Interviewer: The target is a fasciclin domain-containing protein from Pseudomonadota.

Target sequence: MNNQPNTPSAQNLVDTAAANGTFKTFGRAVEKAALGETLRGPGPFTIFAPTDAAFEKLPAGTLEHLFKPENKEELVGVLNYHVLKGRKSSADIGKWDSAKTVQGQLAPIKLTDGKVSIDGANLTVADIASSNGVIHGIDKVNMPAPTTH

Starting binder: PNRRELRRLYYLIIRLSQKYRRGEEVSIEDMREVRRRARRQGFRSEYAQEIVRWISEELDKNGVSEDLFYYLYWMYFFLKHYFFR

The predicted pose of the binder on its target:
């Protein structure tokens, strides 16, 4: 359970995720993609942040590849697939068939036995408040569909 | 590497990945073709060689699986680098 006991809305999304302790790799990804300025901006945004355990499920070597400077555009796309515009609670999201991501593609939403999933990733912790949005922890790193261009 | 063969592999991966995400069946023969084409490229990149190995091992052990499409996604990213730089 990740709570903001002192000033739950004082920190932006990036600093809130960093303070949580379970999103270290996500924080590194945001830094490598140079998305920190955007995600600290006015938003509001909703972030589906994969946990460090979720990143460990990726094939060996893929994270290192994705973090290479020449692959920044790909990393930005993957990260933006985890971002929605607006403050969207888990209750809001649970009513949807899909979420329109900042990356541009729709991510499927399922509600199964009271649990929300986005593109097959289950919410592990929901509704972490921040000054400019909401964070939901997820148990899988989601990838946008490969497309031409 | 042969750019035309790289392009064929790139578009094959896109087509099969989109098919899979739509819930359509991707046959084991389709994935064997991906493996064959990827192996033929003779990638010098150690990362690309590892992805080819991961595809081969996953296909042999589990057939057409969700993990296979993670590996295909990373091959897609690697190949995209050749075509949109």
């Amino acid at each position: 359970m990740n709570n903001q006991p002192n000033t739950p809305s004082a920190q932006n999304l990036v600093d809130t995720a960093a303070a949580n302790g379970t999103f270290k790799t996500f924080g590194r990804a945001v830094e490598k993609a140079a998305l920190g300025e955007t995600l600290r901006g006015p938003g509001p945004f909703t972030i589906f942040a994969p946990t460090d355990a979720a990143f460990e499920k990726l094939p060996a070597g893929t994270l290192e590849h994705l973090f290479k400077p020449e692959n920044k555009e790909e990393l930005v796309g993957v990260l933006n697939y985890h971002v929605l515009k607006g403050r969207k609670s888990s209750a809001d999201i649970g009513k949807w068939d899909s979420a329109k991501t900042v990356q541009g593609q729709l991510a499927p939403i399922k509600l199964t036995d009271g649990k929300v999933s986005i593109d097959g990733a289950n919410l592990t912790v929901a509704d972490i408040a921040s000054s400019n949005g909401v964070i939901h922890g997820i148990d899988k790193v989601n990838m946008p569909a490969p497309t031409t261009h | 590497p042969n750019r035309r063969e790289l392009r064929r592999l790139y578009y094959l991966i896109i087509r099969l990945s989109q098919k899979y995400r739509r819930g359509e069946e991707v046959s084991i023969e389709d994935m064997r073709e991906v493996r064959r084409r990827a192996r033929r490229q003779g990638f010098r990149s150690e990362y690309a060689q590892e992805i080819v190995r991961w595809i081969s091992e996953e296909l042999d052990k589990n057939g057409v699986s969700e993990d296979l499409f993670y590996y295909l996604y990373w091959m897609y990213f690697f190949l995209k680098h050749y075509f949109f730089r």

Designer: Every structure and binding outcome here is predicted by modelling, not measured.

Interviewer: What happens with p.Tyr71Ala, p.Trp74Val and p.Tyr76Ser in the binder's helix 4?

Designer: Tyr71 touches target Pro59, Trp74 meets target Thr62, Leu66 and Met143, and Tyr76 holds target Pro146 and Thr147. The variant is a far poorer predicted binder, with no reliable placement. Shrinking three aromatics probably removes too much packing.

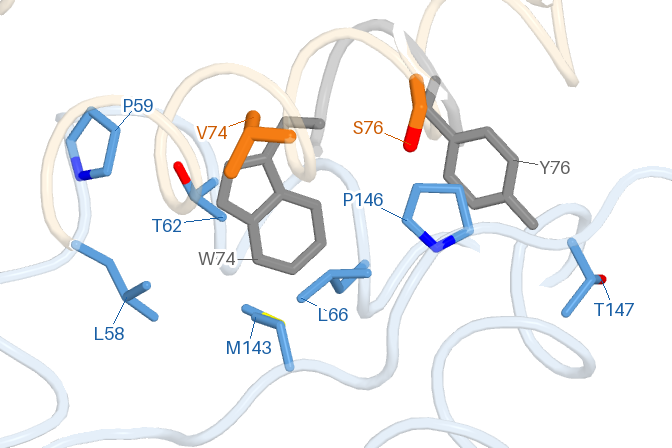
Mutations p.Trp74Val and p.Tyr76Ser near target Thr62, Met143 and Pro146, with old side chains gray, new ones orange and target residues blue. Only one of the repeated predictions is pictured each time, with dashes for its possible hydrogen bonds; the discussion ignores those that don't recur across predictions.

Interviewer: And p.Tyr73Leu with p.Trp74Tyr?

Designer: Tyr73, beside Trp74, rests against target Val78, Met143, Pro144 and Pro146. This gives a much poorer predicted binder. Its position is uncertain, and neither mutation can be blamed separately.

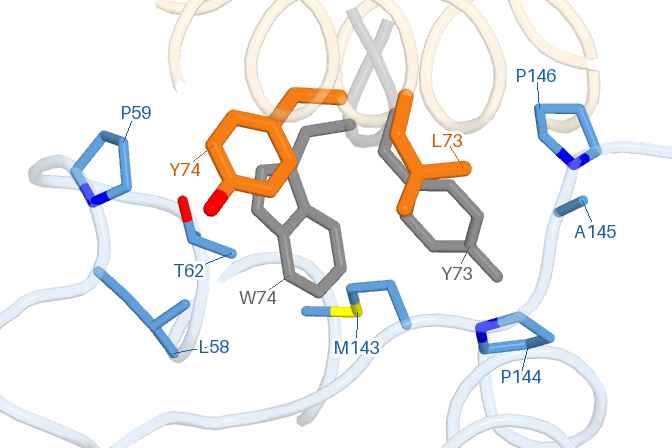
Mutations p.Tyr73Leu and p.Trp74Tyr near target Pro59, Met143 and Pro144.

Interviewer: What about p.Arg21Met with p.Tyr70Gln?

Designer: Arg21 in helix 1 forms a salt bridge with target Asp119 and hydrogen bonds with target Tyr81 and Met143. Tyr70 in helix 4 covers target Leu58, Pro59, Lys140 and Met143. The result is a poorer predicted binder without a dependable pose, perhaps through losing both polar bonds and packing.

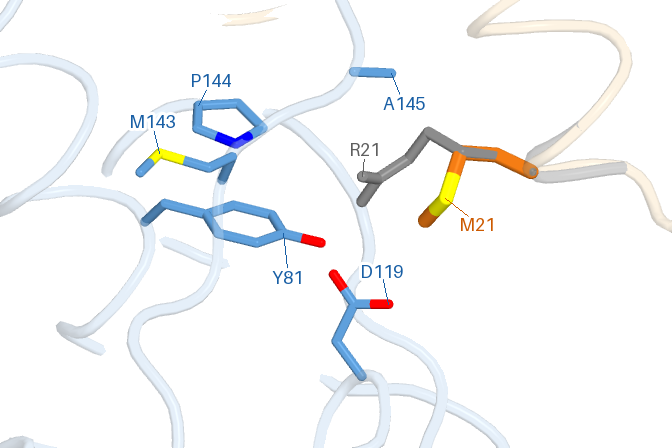
Mutation p.Arg21Met, overlaid on the earlier pose, near target Tyr81 and Asp119.

Interviewer: How do p.Tyr71Phe and p.Tyr76Leu fare?

Designer: These tyrosines touch target Pro59 and Pro146 respectively, and Tyr76 bonds to the backbone of target Thr147. The variant is a poorer predicted binder. Its contacts are unresolved, though both replacements lack a hydroxyl, which may matter.

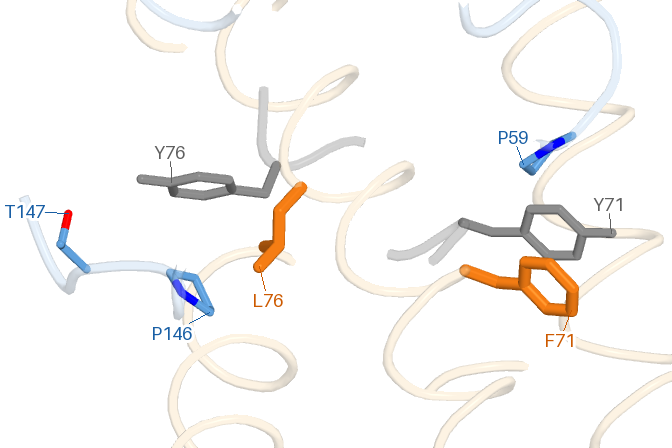
Mutations p.Tyr71Phe and p.Tyr76Leu near target Pro59, Pro146 and Thr147.

Interviewer: And p.Tyr47Ile, p.Tyr76Arg and p.Phe84Tyr?

Designer: Tyr47 in helix 3 lies against target Gly61, Thr62 and His65. In helix 4, Tyr76 holds the target's tail, while Phe84 makes no lasting contact. It is a far poorer predicted binder with no clear placement, possibly because two contacting rings disappear.

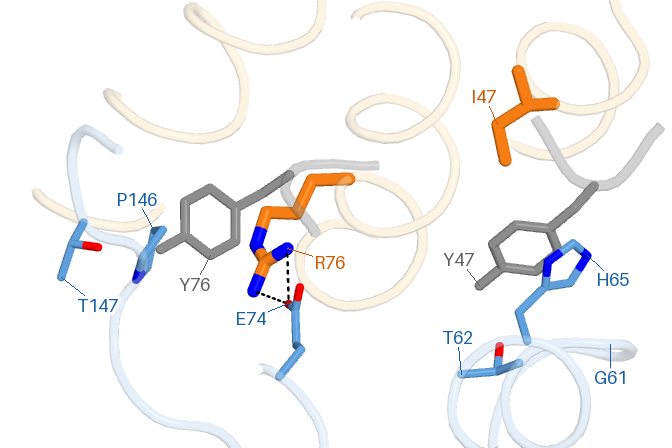
Mutations p.Tyr47Ile and p.Tyr76Arg near target Thr62, His65 and Pro146.

Interviewer: What does p.Tyr70Arg do alone?

Designer: Besides its packing, Tyr70 bonds to the backbone of target Val141. This variant is a far better predicted binder and becomes the baseline. Arg70 keeps that bond and adds others to target Asn142 and the Asp119 backbone. These plausibly outweigh repulsion from nearby target Lys140. Binder Arg21 and Tyr47 also gain hydrogen bonds, to target Gln105 and Thr62 respectively.

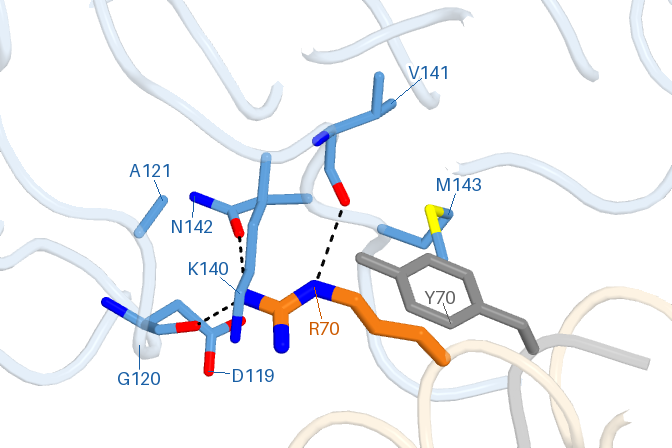
Mutation p.Tyr70Arg near target Asp119, Lys140, Val141 and Asn142.

Interviewer: What about p.Arg21Ala, p.Tyr47Glu and p.Trp74Leu?

Designer: Arg21 holds its polar network, Tyr47 bonds to target Thr62, and Trp74 spans target Leu58, Pro59, Thr62, Leu66 and Met143. The variant is a comparable predicted binder, so the baseline stays. In a shifted pose, Ala21 grazes target Ala145, Glu47 bonds to target Asn71, and Leu74 meets target Thr62 and His65. A new salt bridge from binder Glu50 to target Lys68 may help offset the losses.

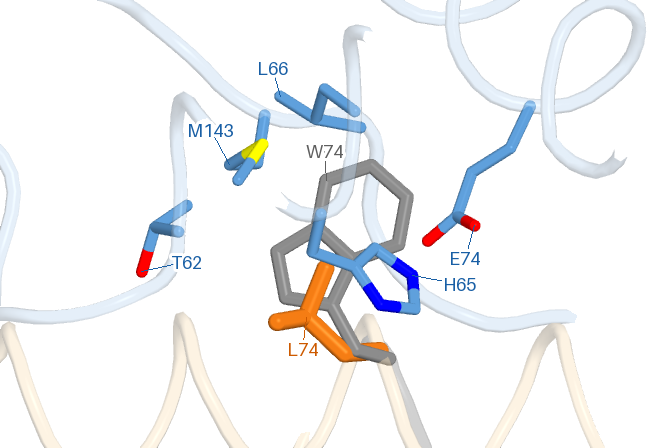
Mutation p.Trp74Leu near target Thr62 and His65, with the old binder overlaid on the new pose.

Interviewer: And p.Ile14Lys, p.Ser17Met and p.Arg70Glu?

Designer: Ile14 and Ser17 in helix 1 touch target Pro146, while Arg70 bonds to target Asp119, Val141 and Asn142. A much poorer predicted binder results, with no trustworthy pose. Glutamate cannot donate arginine's hydrogen bonds, which may contribute.

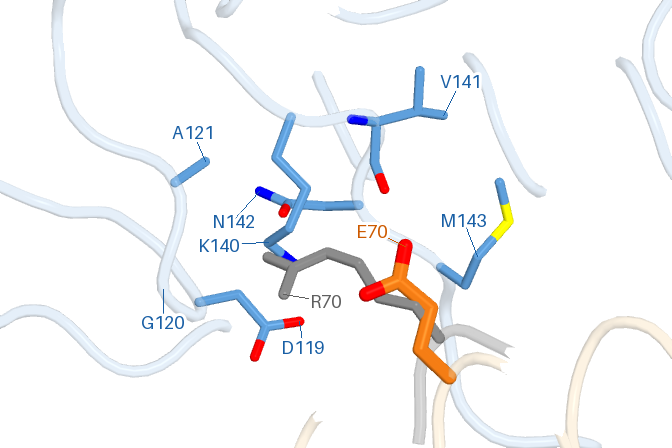
Mutation p.Arg70Glu near target Asp119, Val141 and Asn142.

Interviewer: What about p.Arg21Ala by itself?

Designer: Arg21 links target Tyr81, Gln105, Asp119 and Met143. Without it, the design is a far poorer predicted binder. Ala21 only brushes target Ala145, suggesting the lost bonds are costly when nothing else changes.

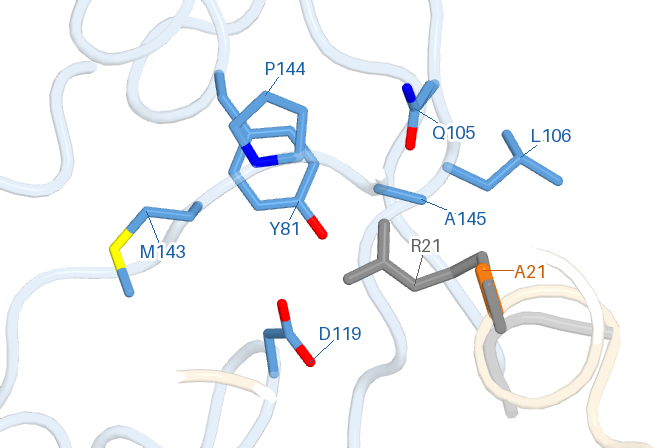
Mutation p.Arg21Ala near target Tyr81, Gln105 and Asp119.

Interviewer: And p.Arg21Ala with p.Trp74Leu and p.Phe83Leu?

Designer: Arg21 has that same network, Trp74 covers the patch around target Met143, and Phe83 in helix 4 has no stable contact. This is a better predicted binder, and all three mutations enter the baseline. Leu74 fits against target Pro59, Thr62 and Met143, while Ala21 and Leu83 make little or no contact. Binder Asp67 now reaches target Lys140, and binder Tyr73 regains target Pro144. The smaller Leu74 may let helix 4 settle better, but no variant isolates it.

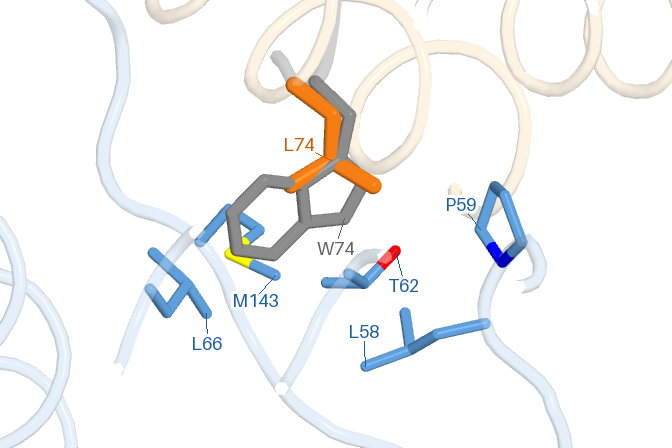
Mutation p.Trp74Leu near target Pro59, Thr62 and Met143.

Interviewer: How does p.Glu50Met fare?

Designer: Glu50 in helix 3 touches target Pro59 and Ala60. The swap yields a far poorer predicted binder. Met50 retains only target Ala60, while binder Ile51 and Ile14 lose target Pro59 and Pro146 respectively, so the disturbance seems to spread.

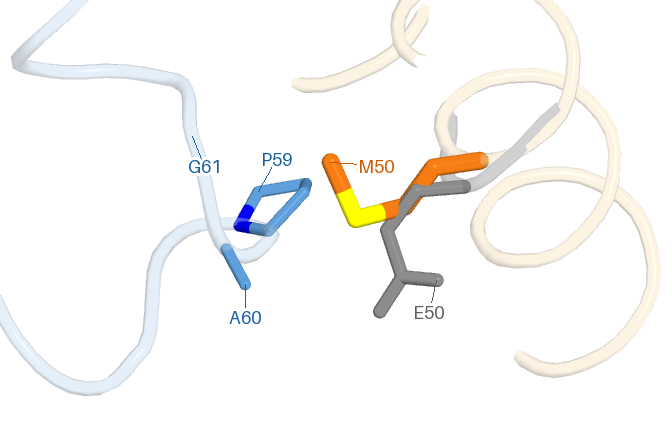
Mutation p.Glu50Met near target Pro59, Ala60 and Gly61.

Interviewer: What about p.Leu74Phe with p.Tyr76Met?

Designer: Leu74 sits against target Pro59, Thr62 and Met143, and Tyr76 against target Pro146 and Thr147. The variant is a much poorer predicted binder and cannot be placed reliably. Added bulk at 74 or the lost hydrogen bond at 76 could be responsible.

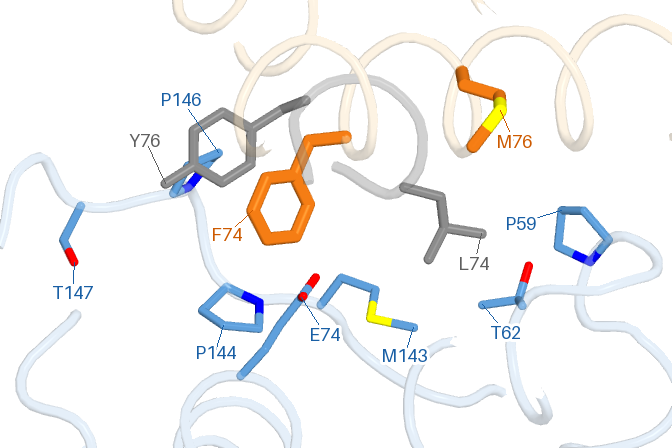
Mutations p.Leu74Phe and p.Tyr76Met near target Thr62, Met143 and Thr147.

Interviewer: And p.Tyr73Ser with p.Leu74Ile?

Designer: Both original residues touch target Met143, with Tyr73 also reaching target Val78. This makes a poorer predicted binder. Ile74 keeps leucine's partners, and Ser73 bonds to the backbone of target Pro144 but loses Val78. That bond may not repay the missing ring.

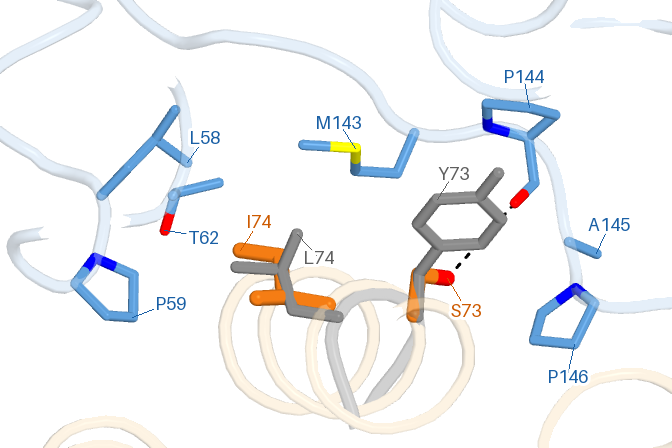
Mutations p.Tyr73Ser and p.Leu74Ile near target Pro59, Met143 and Pro144.

Interviewer: What follows from p.Tyr47Glu, p.Trp54Glu and p.Phe78Met?

Designer: In helix 3, Tyr47 covers target Gly61, Thr62 and His65, and Trp54 covers target Lys57 through Pro59. Phe78 in helix 4 has no regular partner. It is a far poorer predicted binder. Glu47 bonds to target Asn71 but approaches the like-charged target Glu70, Glu54 scarcely reaches target Ala60, and Met78 stays unengaged. Lost aromatic packing is a likely cause.

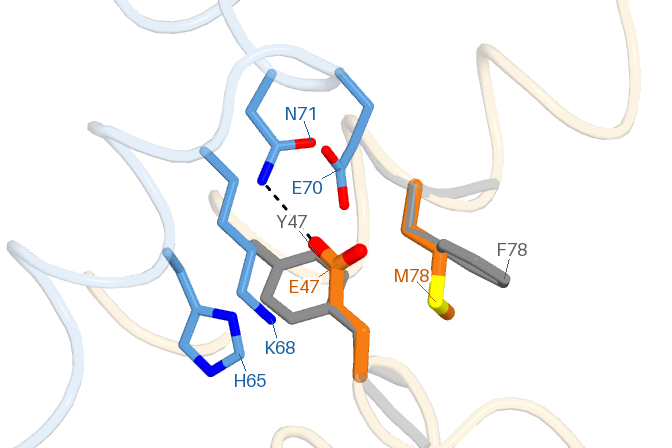
Mutations p.Tyr47Glu and p.Phe78Met with target His65, Glu70 and Asn71, the old binder overlaid on the new pose.

Interviewer: And p.Tyr47Val with p.Arg70His?

Designer: Tyr47 lies over target Thr62 and its neighbours, and Arg70 bonds to target Asp119, Val141 and Asn142. The pair gives a much poorer predicted binder. The pose moves, with Val47 skimming target His65 and Lys68, and His70 touching target Pro59 and Met143. Both seem too short to keep the earlier interactions.

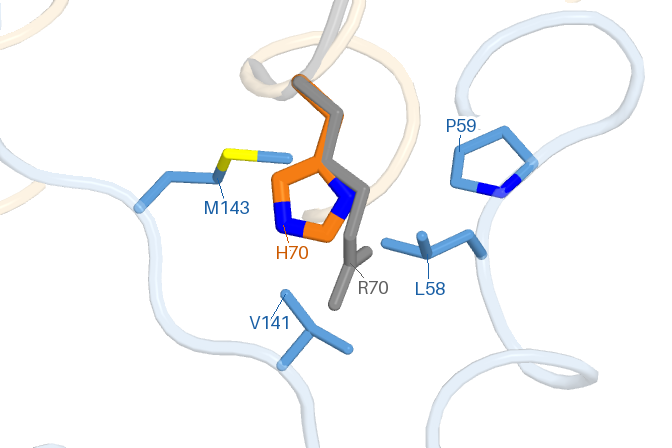
Mutation p.Arg70His near target Pro59 and Met143, with the old binder overlaid on the new pose.

Interviewer: What about p.Ile51Gly with p.Leu74Trp?

Designer: Ile51 in helix 3 and Leu74 both touch target Pro59. This variant is a far poorer predicted binder. Gly51 has no lasting contact, and Trp74 meets target Thr62 and His65. Uncovering the proline probably hurts, and glycine may also destabilize the helix.

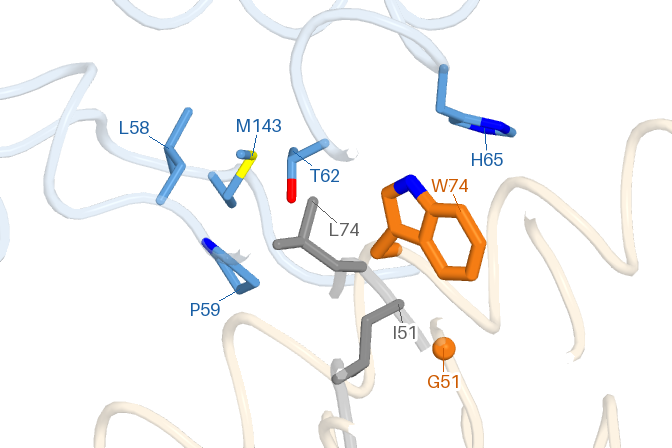
Mutations p.Ile51Gly and p.Leu74Trp near target Pro59, Thr62 and His65.

Interviewer: How do p.Tyr47Trp and p.Glu66Thr fare?

Designer: Tyr47 contacts target Gly61, Thr62 and His65, and Glu66 in helix 4 touches target Gly120. The result is a better predicted binder and becomes the baseline. Trp47 keeps tyrosine's partners and adds a hydrogen bond to target Thr62, while Thr66 hardly reaches the target. That bond may explain the gain, though the two mutations are not separated.

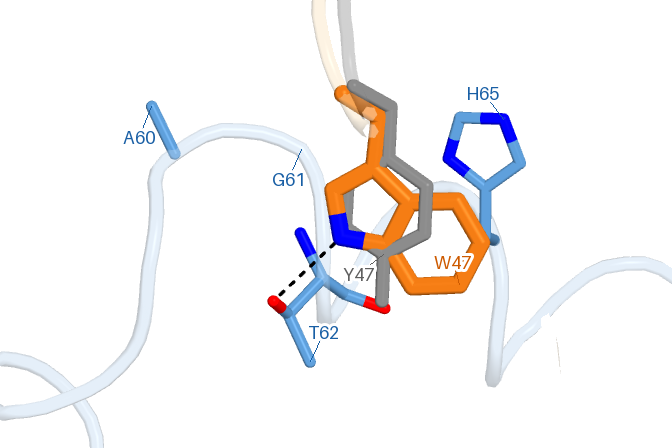
Mutation p.Tyr47Trp near target Gly61, Thr62 and His65.

Interviewer: And p.Tyr73Arg?

Designer: Tyr73 rests on target Val78, Met143 and Pro144. The variant is a poorer predicted binder. Arg73 gains a salt bridge to target Asp119 and a bond to the Met143 backbone, but leaves Val78, and binder Arg70 loses target Met143. Nonpolar packing appears more valuable here.

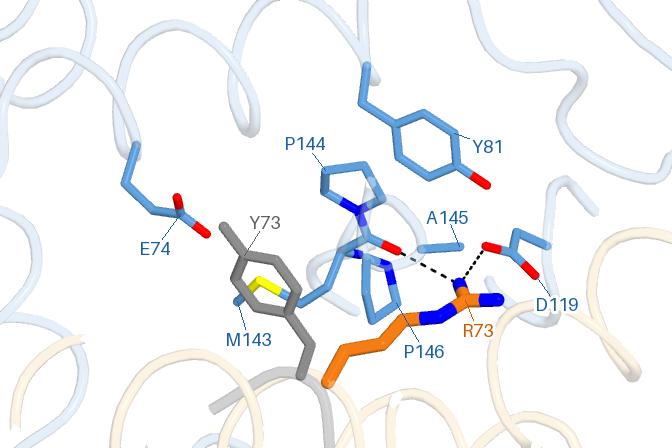
Mutation p.Tyr73Arg near target Asp119, Met143 and Pro144.

Interviewer: Which design ranks highest overall?

Designer: The one carrying p.Arg21Ala, p.Tyr47Trp, p.Glu66Thr, p.Tyr70Arg, p.Trp74Leu and p.Phe83Leu. It is a far better predicted binder than the start, with a confidently modelled interface.

Final sequence: PNRRELRRLYYLIIRLSQKYARGEEVSIEDMREVRRRARRQGFRSEWAQEIVRWISEELDKNGVSTDLFRYLYLMYFFLKHYLFR

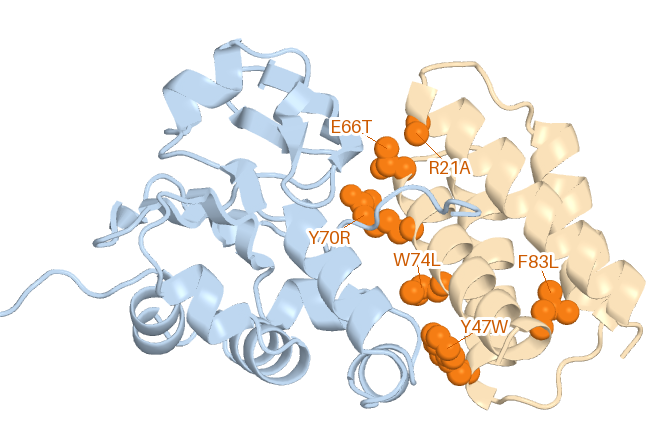
The final complex, with the target pale blue, the binder pale orange and side chains that differ from the start as orange spheres.

Interviewer: What does this target want from a binder?

Designer: In helix 4, the predictions favor arginine at 70, bonding to target Asn142 and the Asp119 and Val141 backbones. They favor tyrosine at 73 over target Val78 and Met143, leucine at 74 against target Pro59, Thr62 and Met143, and tyrosine at 76, which joins helix 1 in holding the tail around target Pro146.

In helix 3, they favor a large aromatic at 47, with Glu50, Ile51 and Trp54 covering target Lys57 through Ala60. The preferences at 47, 51, 54, 74 and 76 rest on combined mutations, so they are less certain.

The predictions generally disfavor stripping several contacting aromatics, uncovering target Pro59, or trading the ring at binder position 73 for a positive charge. They also disfavor removing binder Arg21 alone: its loss is tolerated only in combinations that include p.Trp74Leu.